# Tuning a nanobody against a DhaL domain protein

The target is a DhaL domain-containing protein from Streptomycetaceae: MDDTTPLLTAVDRLADRLRALPQSRLRAGAAAEGLALARELSARAQRLEEPGTPPRIMPDAGLFVVADQVAVAGHDLVHALERAPGGSGGGRVAQGVTEAVALVVETAGRCGV

The starting nanobody is: EVQLVESGGGLVQAGGSLRLFCAASGFTLSDMPMAWLRQAPGKRREWVAYINYYGKTIYADSVRDRFTISRDNAKNTVSLQMNSLKPEDTAIYFCAARVGRSGFFYISDDGYTHWGQGTQVTVSS

The two are predicted to dock like this:
Amino acid sequence: MDDTTPLLTAVDRLADRLRALPQSRLRAGAAAEGLALARELSARAQRLEEPGTPPRIMPDAGLFVVADQVAVAGHDLVHALERAPGGSGGGRVAQGVTEAVALVVETAGRCGV
Amino acid sequence: EVQLVESGGGLVQAGGSLRLFCAASGFTLSDMPMAWLRQAPGKRREWVAYINYYGKTIYADSVRDRFTISRDNAKNTVSLQMNSLKPEDTAIYFCAARVGRSGFFYISDDGYTHWGQGTQVTVSS
């Protein structure tokens, strides 16, 4: 595994499924779970891009924005993994991808999607 | 000097369309997240649309499916296509950039380091 494609695929798939959810499902918990994932993915990207600076918390921009926030946070993390100093080491990128994919899959399960 | 300049604002009837442009001079937008924010009379400035440096977008719920943010790195510009305009879209629209390599999404003013002067959009009912 030498690339970030599995993470991009998992993130975009979850975002599409969240966009298709009705307001009642988003309000019942899917939006909260999606926002928590977006915040974690964003924090991981920030730690790679700005080491030593505490990550800022991705804002709550409303129920219907969460899917796009997940997509952007996941893509931000992909680009951070690709640009990190020593990121061509393979193992660190692969581990970052594997861990993030696990978070996305766990979140999809919690959202029932 | 480093500058963002908005253009394309004006008066339009409800249901109409308008396209705003944001041009940068003195620096290159291709590595920067960009956003449009707006300030209606008597209200706080609010985020409208965001585009990161690699083209992923986020829209405020109030404008989703009506507004489209795009970047043209060859022309060093960002644009906002606004369709199906409503009186509540009336505001001064600001282009903003975050200088730096972080792709972090912000909805508040303190997330952006460079601002244009704004362009007025007025939607008449």
């Amino acid at each position: 595994m030498d690339d970030t494609t599995p993470l991009l695929t998992a993130v975009d798939r979850l975002a599409d499924r969240l966009r298709a959810l009705p307001q009642s499902r988003l309000r019942a918990g899917a939006a909260a779970e999606g926002l928590a994932l977006a915040r974690e993915l964003s924090a991981r990207a920030q730690r790679l891009e700005e080491p030593g600076t505490p990550p800022r918390i991705m804002p709550d921009a409303g129920l219907f924005v969460v899917a796009d926030q997940v997509a952007v946070a996941g893509h931000d993390l992909v680009h951070a993994l690709e640009r990190a100093p020593g990121g061509s080491g393979g193992g660190r990128v692969a581990q970052g991808v594997t861990e993030a994919v696990a978070l996305v899959v766990e979140t999809a399960g919690r959202c029932g999607v | 000097e480093v500058q963002l300049v908005e253009s394309g604002g004006g008066l339009v009837q409800a249901g109409g369309s308008l396209r705003l442009f944001c041009a940068a001079s003195g620096f290159t937008l291709s590595d920067m997240p960009m956003a449009w924010l707006r300030q209606a009379p008597g209200k706080r400035r609010e985020w409208v649309a965001y585009i990161n440096y690699y083209g992923k977008t986020i829209y405020a719920d109030s404008v989703r499916d009506r507004f489209t943010i795009s970047r043209d790195n060859a022309k060093n510009t960002v644009s906002l296509q606004m369709n199906s305009l409503k009186p509540e879209d009336t505001a001064i629209y600001f282009c903003a950039a975050r200088v730096g390599r972080s792709g972090f999404f912000y909805i508040s003013d303190d997330g952006y380091t460079h601002w244009g002067q704004g362009t007025q959009v007025t939607v008449s009912s």

The site is mostly helical. It offers nonpolar surface at target P59, F64 and V72, histidine rings at H75 and H79, acids at E49, D68 and D76, and positive charges at R56 and R83. The nanobody approaches mainly through its CDR2 and CDR3 loops. Numbering is sequential along each chain, with no antibody scheme.

All structures and binding effects here are computed, and none has been tested experimentally. Each variant is compared with its parent, the best design so far, and replaces it only by ranking better.

## T57A+G100L

What follows from trimming binder T57 and giving G100 a side chain?

Prediction: The variant ranks worse. Position 57 only grazes the target before and after, and the new leucine merely brushes target E50. These contacts do not explain the loss.

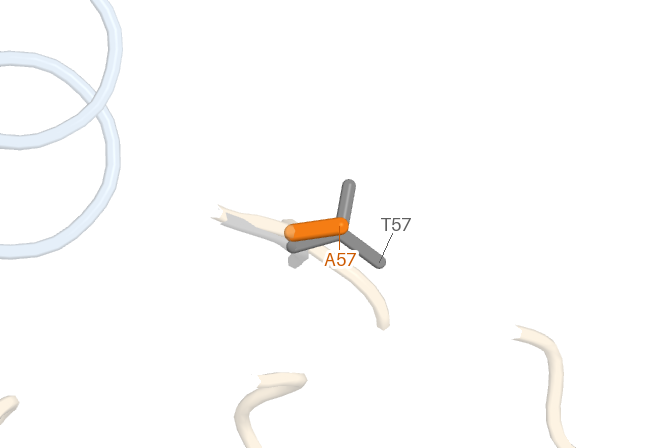
T57A, with the old side chain gray and the new one orange; target residues, blue in close-ups, are too distant to appear here. These views use one predicted model apiece and draw its polar contacts as dashes; a bond that most other predictions lack is treated as absent in the text.

## F104W

Does a larger aromatic ring suit this CDR3 position?

Prediction: The modelled interaction gets stronger. Both rings lie against target Q46 and R56, so the broader indole probably covers the same partners more fully. F104W is carried forward.

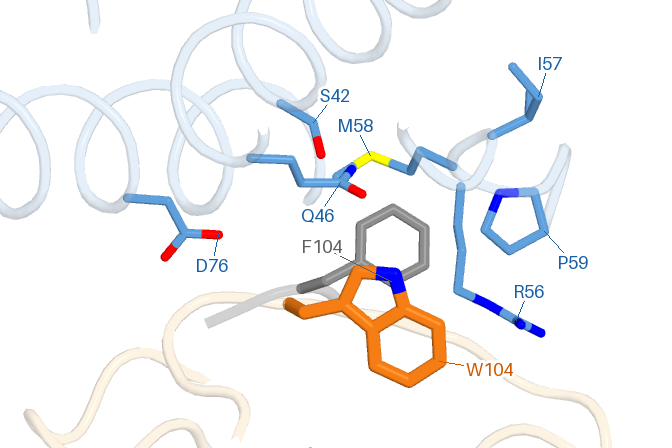
F104W among target residues including Q46, R56 and P59.

## K56R+Y106F

How much do two conservative mutations matter?

Prediction: Binding is predicted to be far weaker. The new arginine forms a salt bridge with target D12 and keeps the lysine's contact with H75, but leaves V72. Without its hydroxyl, binder residue 106 moves from target R56 to M58, A61, V65 and Q69. Either rearrangement could be responsible.

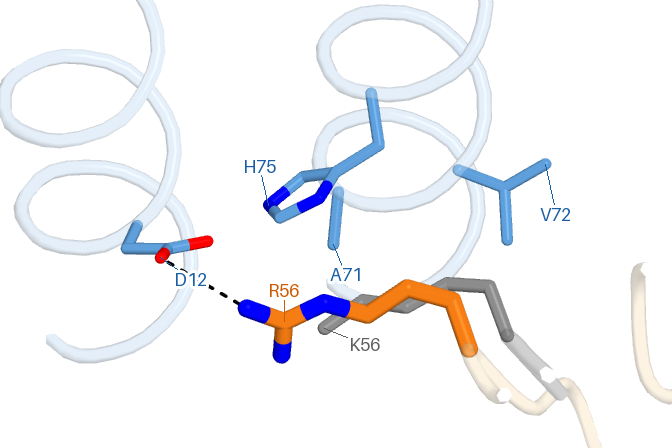
K56R beside target D12, A71, V72 and H75.

## K56H+W104E

What happens with histidine at binder 56 and an acid at 104?

Prediction: This pair ranks worse. Histidine keeps the lysine's partners and adds target A71. Glutamate forms a salt bridge with target R56, but loses the packing against Q46 and approaches negatively charged E50. Repulsion and lost ring surface may outweigh the bridge, though neither mutation is tested alone.

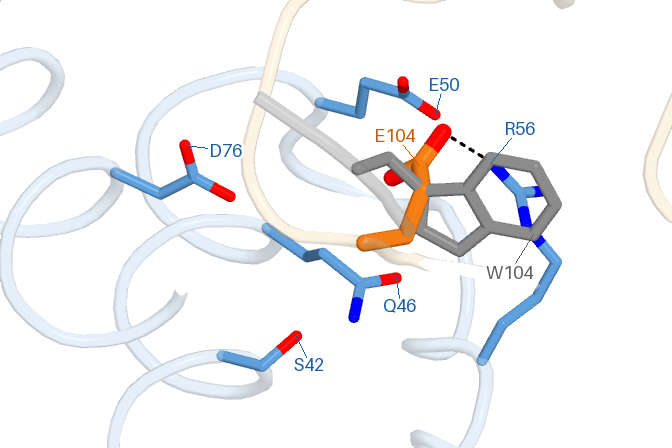
W104E near target Q46, E50 and R56.

## Y54S+S102T

Suppose binder 54 shrinks while 102 gains a methyl group?

Prediction: The ranking is about the same. Serine gives up the tyrosine's packing on target H75 and H79 and its hydrogen bonds to D76, bonding only to H75. Residue 102, previously in marginal contact, now hydrogen-bonds to target E49 and rests against D76. Loss and gain may cancel, and the parent stays.

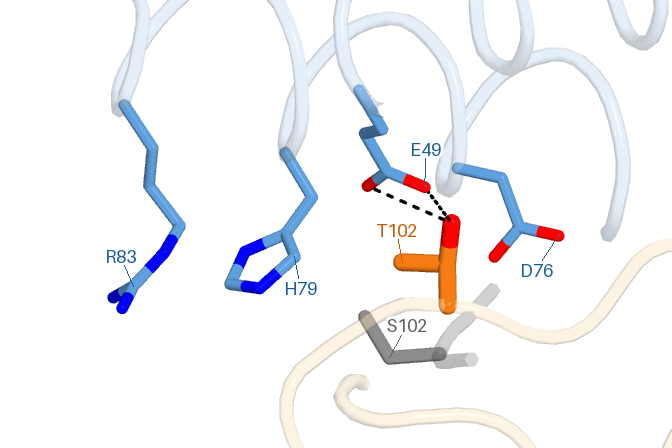
S102T with target E49, D76, H79 and R83.

## T57R+S102G

What about lengthening binder 57 and removing the side chain at 102?

Prediction: The modelled interaction gets weaker. Both positions only skim the target in either design. Binder R64 loses its hydrogen bond to the backbone of target F64, but the mutated residues' own contacts offer no clear cause.

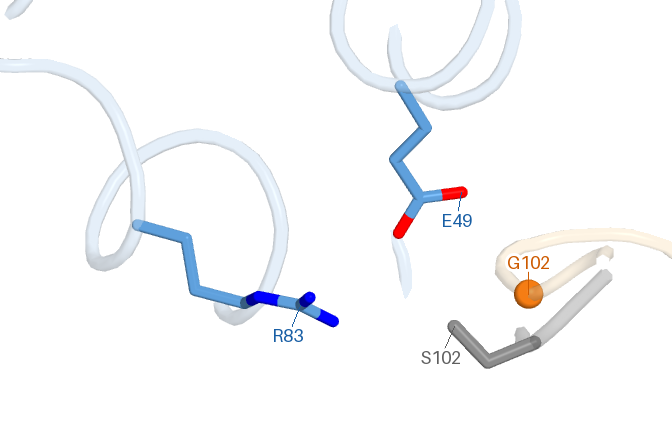
S102G near target E49 and R83.

## Y54T

Can threonine stand in for this CDR2 tyrosine?

Prediction: Predicted binding is far weaker. Threonine hydrogen-bonds to target H75, but the ring's packing on H75 and H79 and the bonds to D76 disappear. Binder F105 also leaves target Q69. In this parent, those losses appear to go uncompensated.

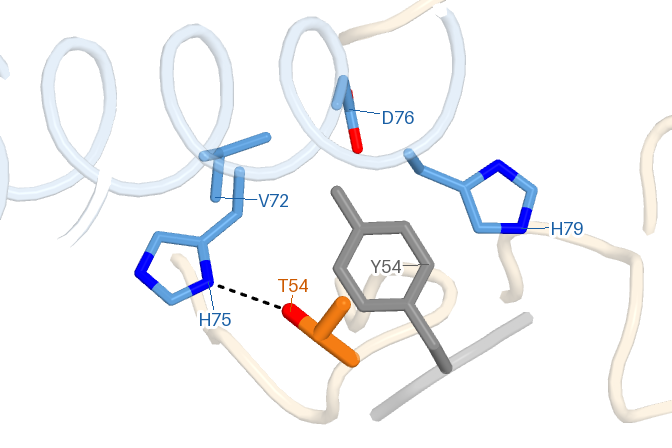
Y54T beside target V72, H75, D76 and H79.

## Y54H+F105N

How does the binder fare with a smaller ring at 54 and an amide at 105?

Prediction: It ranks worse. The pose shifts, and histidine holds target H75 while losing D76 and H79. Asparagine finds no stable partner where phenylalanine lay against target M58, P59 and Q69. A small polar group plausibly suits that largely nonpolar patch poorly, although both mutations may contribute.

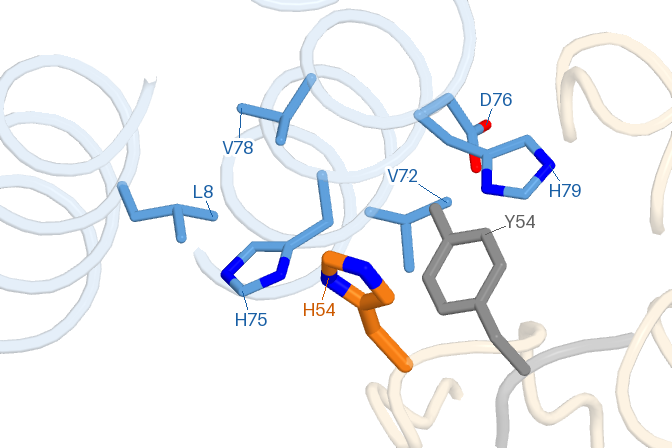
Y54H among target residues including H75, D76 and H79.

## N52S+I107T

What comes of placing small hydroxyl side chains at binder 52 and 107?

Prediction: Predicted binding is stronger. Residue 52 loses its hydrogen bond to target D76, and 107 loosens its contact with target P59. Elsewhere, binder Y54 gains a bond to the backbone of target V72, and binder R101 settles against target R83. The smaller residues may let the loops seat better. Both mutations are carried forward.

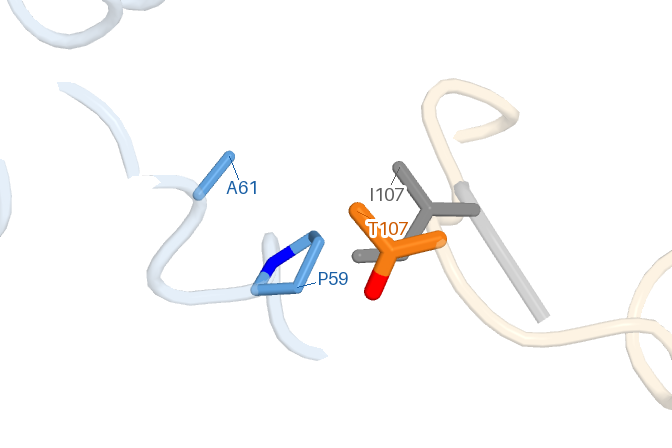
I107T near target P59 and A61.

## T57Y+S102Y

How do tyrosines at binder 57 and 102 affect the fit?

Prediction: The variant ranks far worse. In this parent, S102 nestles against target A45 and D76 and hydrogen-bonds to E49, while its backbone bonds to target E49 and R56. Tyrosine replaces all this with packing on E49. Position 57 stays peripheral, making 102 the likelier cause.

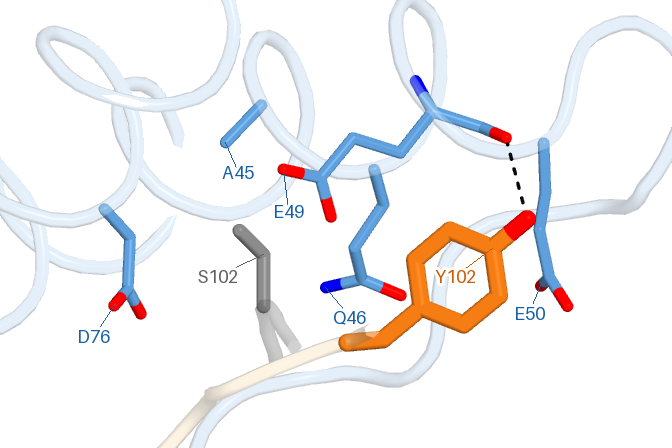
S102Y with target A45, Q46, E49, E50 and D76.

## Y54Q+T107R

Do flexible polar side chains suit binder 54 and 107?

Prediction: Predicted binding is essentially unchanged. In a shifted pose, glutamine engages target L8 and H75, leaving D76 and H79, and arginine reaches target V65. Binder S52 gains target H75, while binder I58 loses target Q69 and V72. The exchange seems even, and the parent stays.

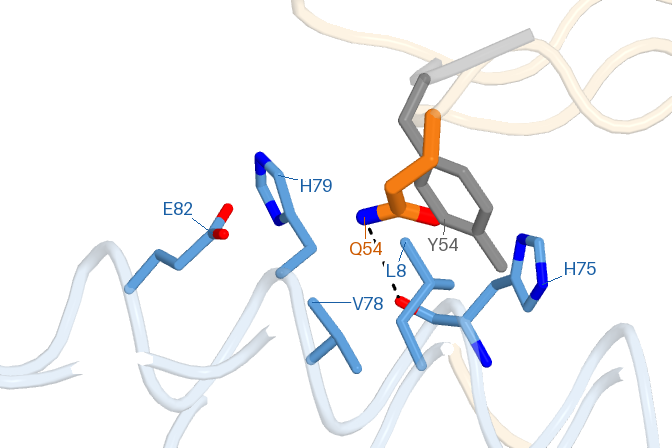
Y54Q near target L8, H75 and H79, with the old binder laid onto the new pose.

## D31N+Y54T

What does threonine at binder 54 do in the current parent, alongside a neutralized CDR1 acid?

Prediction: The modelled interaction gets stronger. Threonine lacks the tyrosine's hydrogen bonds but now preserves packing on target H75 and H79. Binder S52 gains contact with target V72, and binder Y53 bonds to target E49 and leans on D76. Residue 31 has no lasting target contact in either form.

Y54T alone ranks far worse in the earlier parent, so context matters. N52S+I107T may have changed how CDR2 sits, though an indirect effect of D31N cannot be excluded. Both new mutations are carried forward.

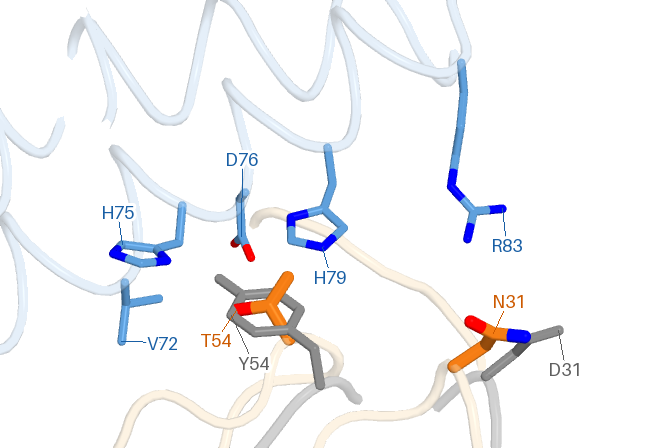
D31N+Y54T, with target V72, H75, D76, H79 and R83.

## Y53M+R101N

What if binder 53 loses its ring and 101 its charge?

Prediction: Predicted binding is weaker. Asparagine removes a positive charge near target R83, but methionine trades the tyrosine's contacts with target E49 and D76 for H79. Binder S102 also loses its bonds to E49. Disturbing this polar network may cost more than relieving the repulsion gains.

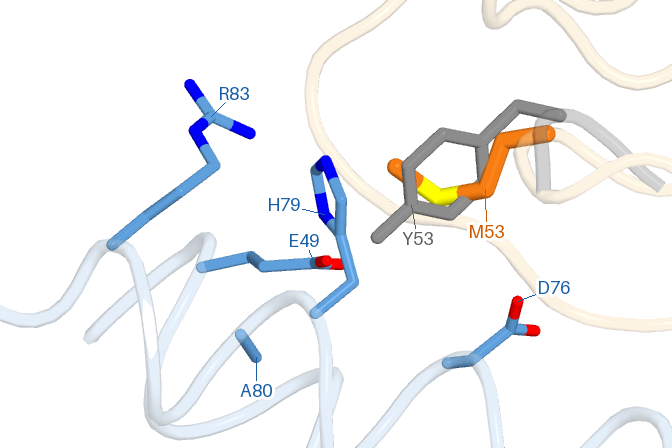
Y53M beside target E49, D76, H79, A80 and R83.

## I58E+S102Y

How does an acid at binder 58 combine with tyrosine at 102?

Prediction: The combination ranks far worse. No reliable pose emerges, so the new contacts are unknown. In the parent, I58 lies against target V65, D68, Q69 and V72, where glutamate would face nonpolar surface and another acid. Tyrosine may also disrupt the hydrogen bonds at 102.

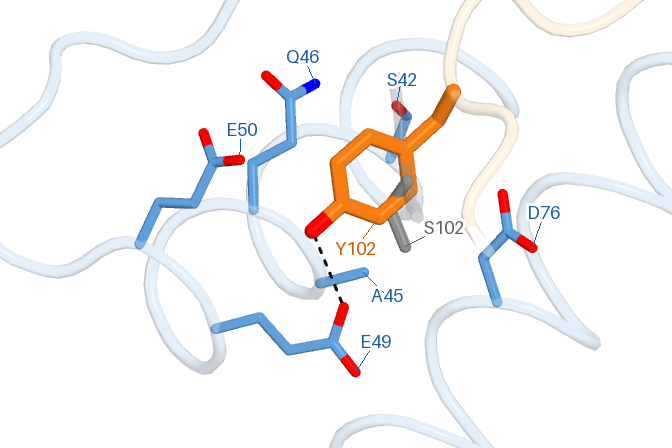
S102Y among target residues including A45, E49 and D76.

## S102H

Can histidine, also a hydrogen-bonding residue, take this serine's place?

Prediction: The modelled interaction gets far weaker. Histidine touches target E49 and bonds to E50, but loses the serine's bonds to E49 and R56 and its contact with D76. Binder G103 also loses its backbone bond to target R56. This single mutation suggests that bulk at 102 keeps the loop from seating closely.

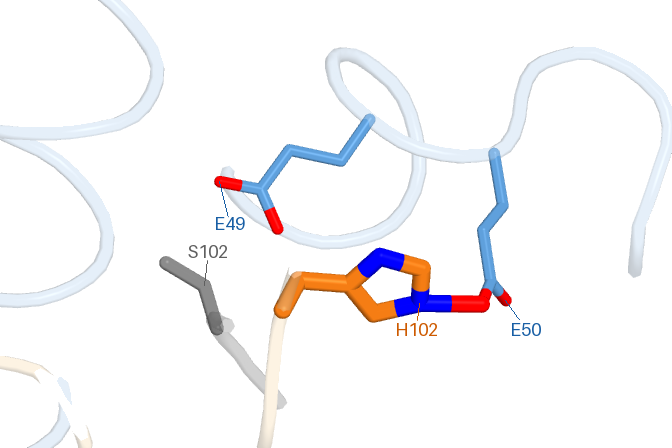
S102H near target E49 and E50, with the old binder superimposed on the new pose.

## S102R+D109E

What results from a positive charge at binder 102 and a longer acid at 109?

Prediction: Predicted binding is far weaker. Arginine forms a salt bridge with target E49, but approaches positively charged R83 and loses the serine's backbone bonds. Binder Y53 also loses its bond to E49, while 109 makes no stable contact either way. Size again seems to outweigh a new polar contact.

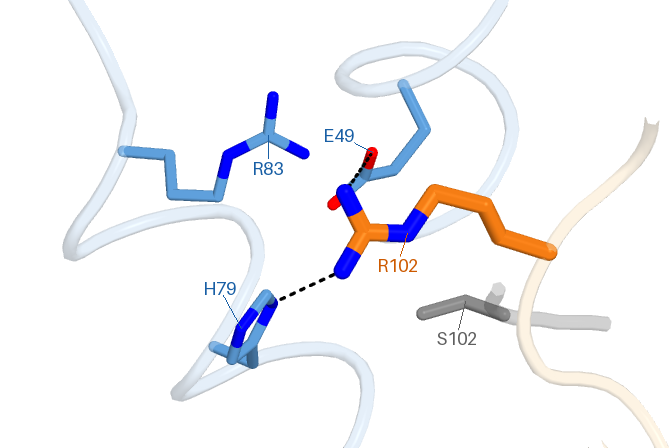
S102R near target E49, H79 and R83, with the old binder superimposed on the new pose.

## What this target wants from a binder

The best design carries D31N+N52S+Y54T+F104W+I107T and ranks far better than the start, with a confidently modelled interface.

Its sequence is: EVQLVESGGGLVQAGGSLRLFCAASGFTLSNMPMAWLRQAPGKRREWVAYISYTGKTIYADSVRDRFTISRDNAKNTVSLQMNSLKPEDTAIYFCAARVGRSGWFYTSDDGYTHWGQGTQVTVSS

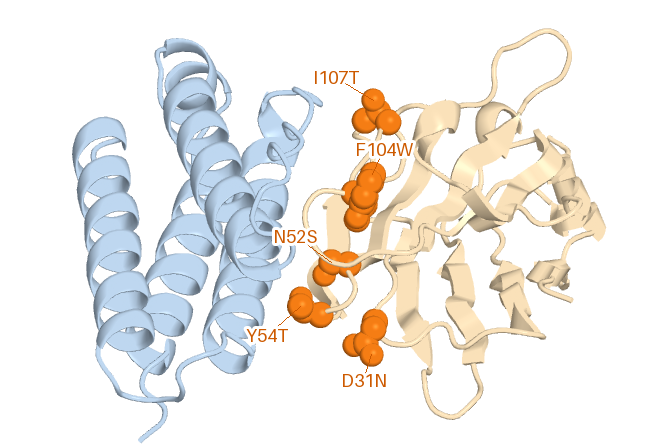
The final complex, with the target pale blue, the binder pale orange and side chains that differ from the start as orange spheres.

In CDR3, the predictions favor a small hydroxyl residue at 102, where serine bonds to target E49 and the loop backbone reaches target R56. They favor tryptophan at 104 against that same arginine and, less directly, phenylalanine at 105 over target P59, A61 and Q69.

In CDR2, they favor Y53 against target E49 and D76, K56 along target A71, V72 and H75, and nonpolar I58 by target V65 and V72, although this evidence comes from paired mutations. T54 covers target H75 and H79, but is favored only in the company of binder N31, S52 and T107. Framework D61 and R64, never varied, meet target F64 and D68.

The predictions disfavor bulky residues at binder 102 most consistently. They also argue against acids at binder 58 or 104, and against giving up close packing or established hydrogen bonds for a new salt bridge.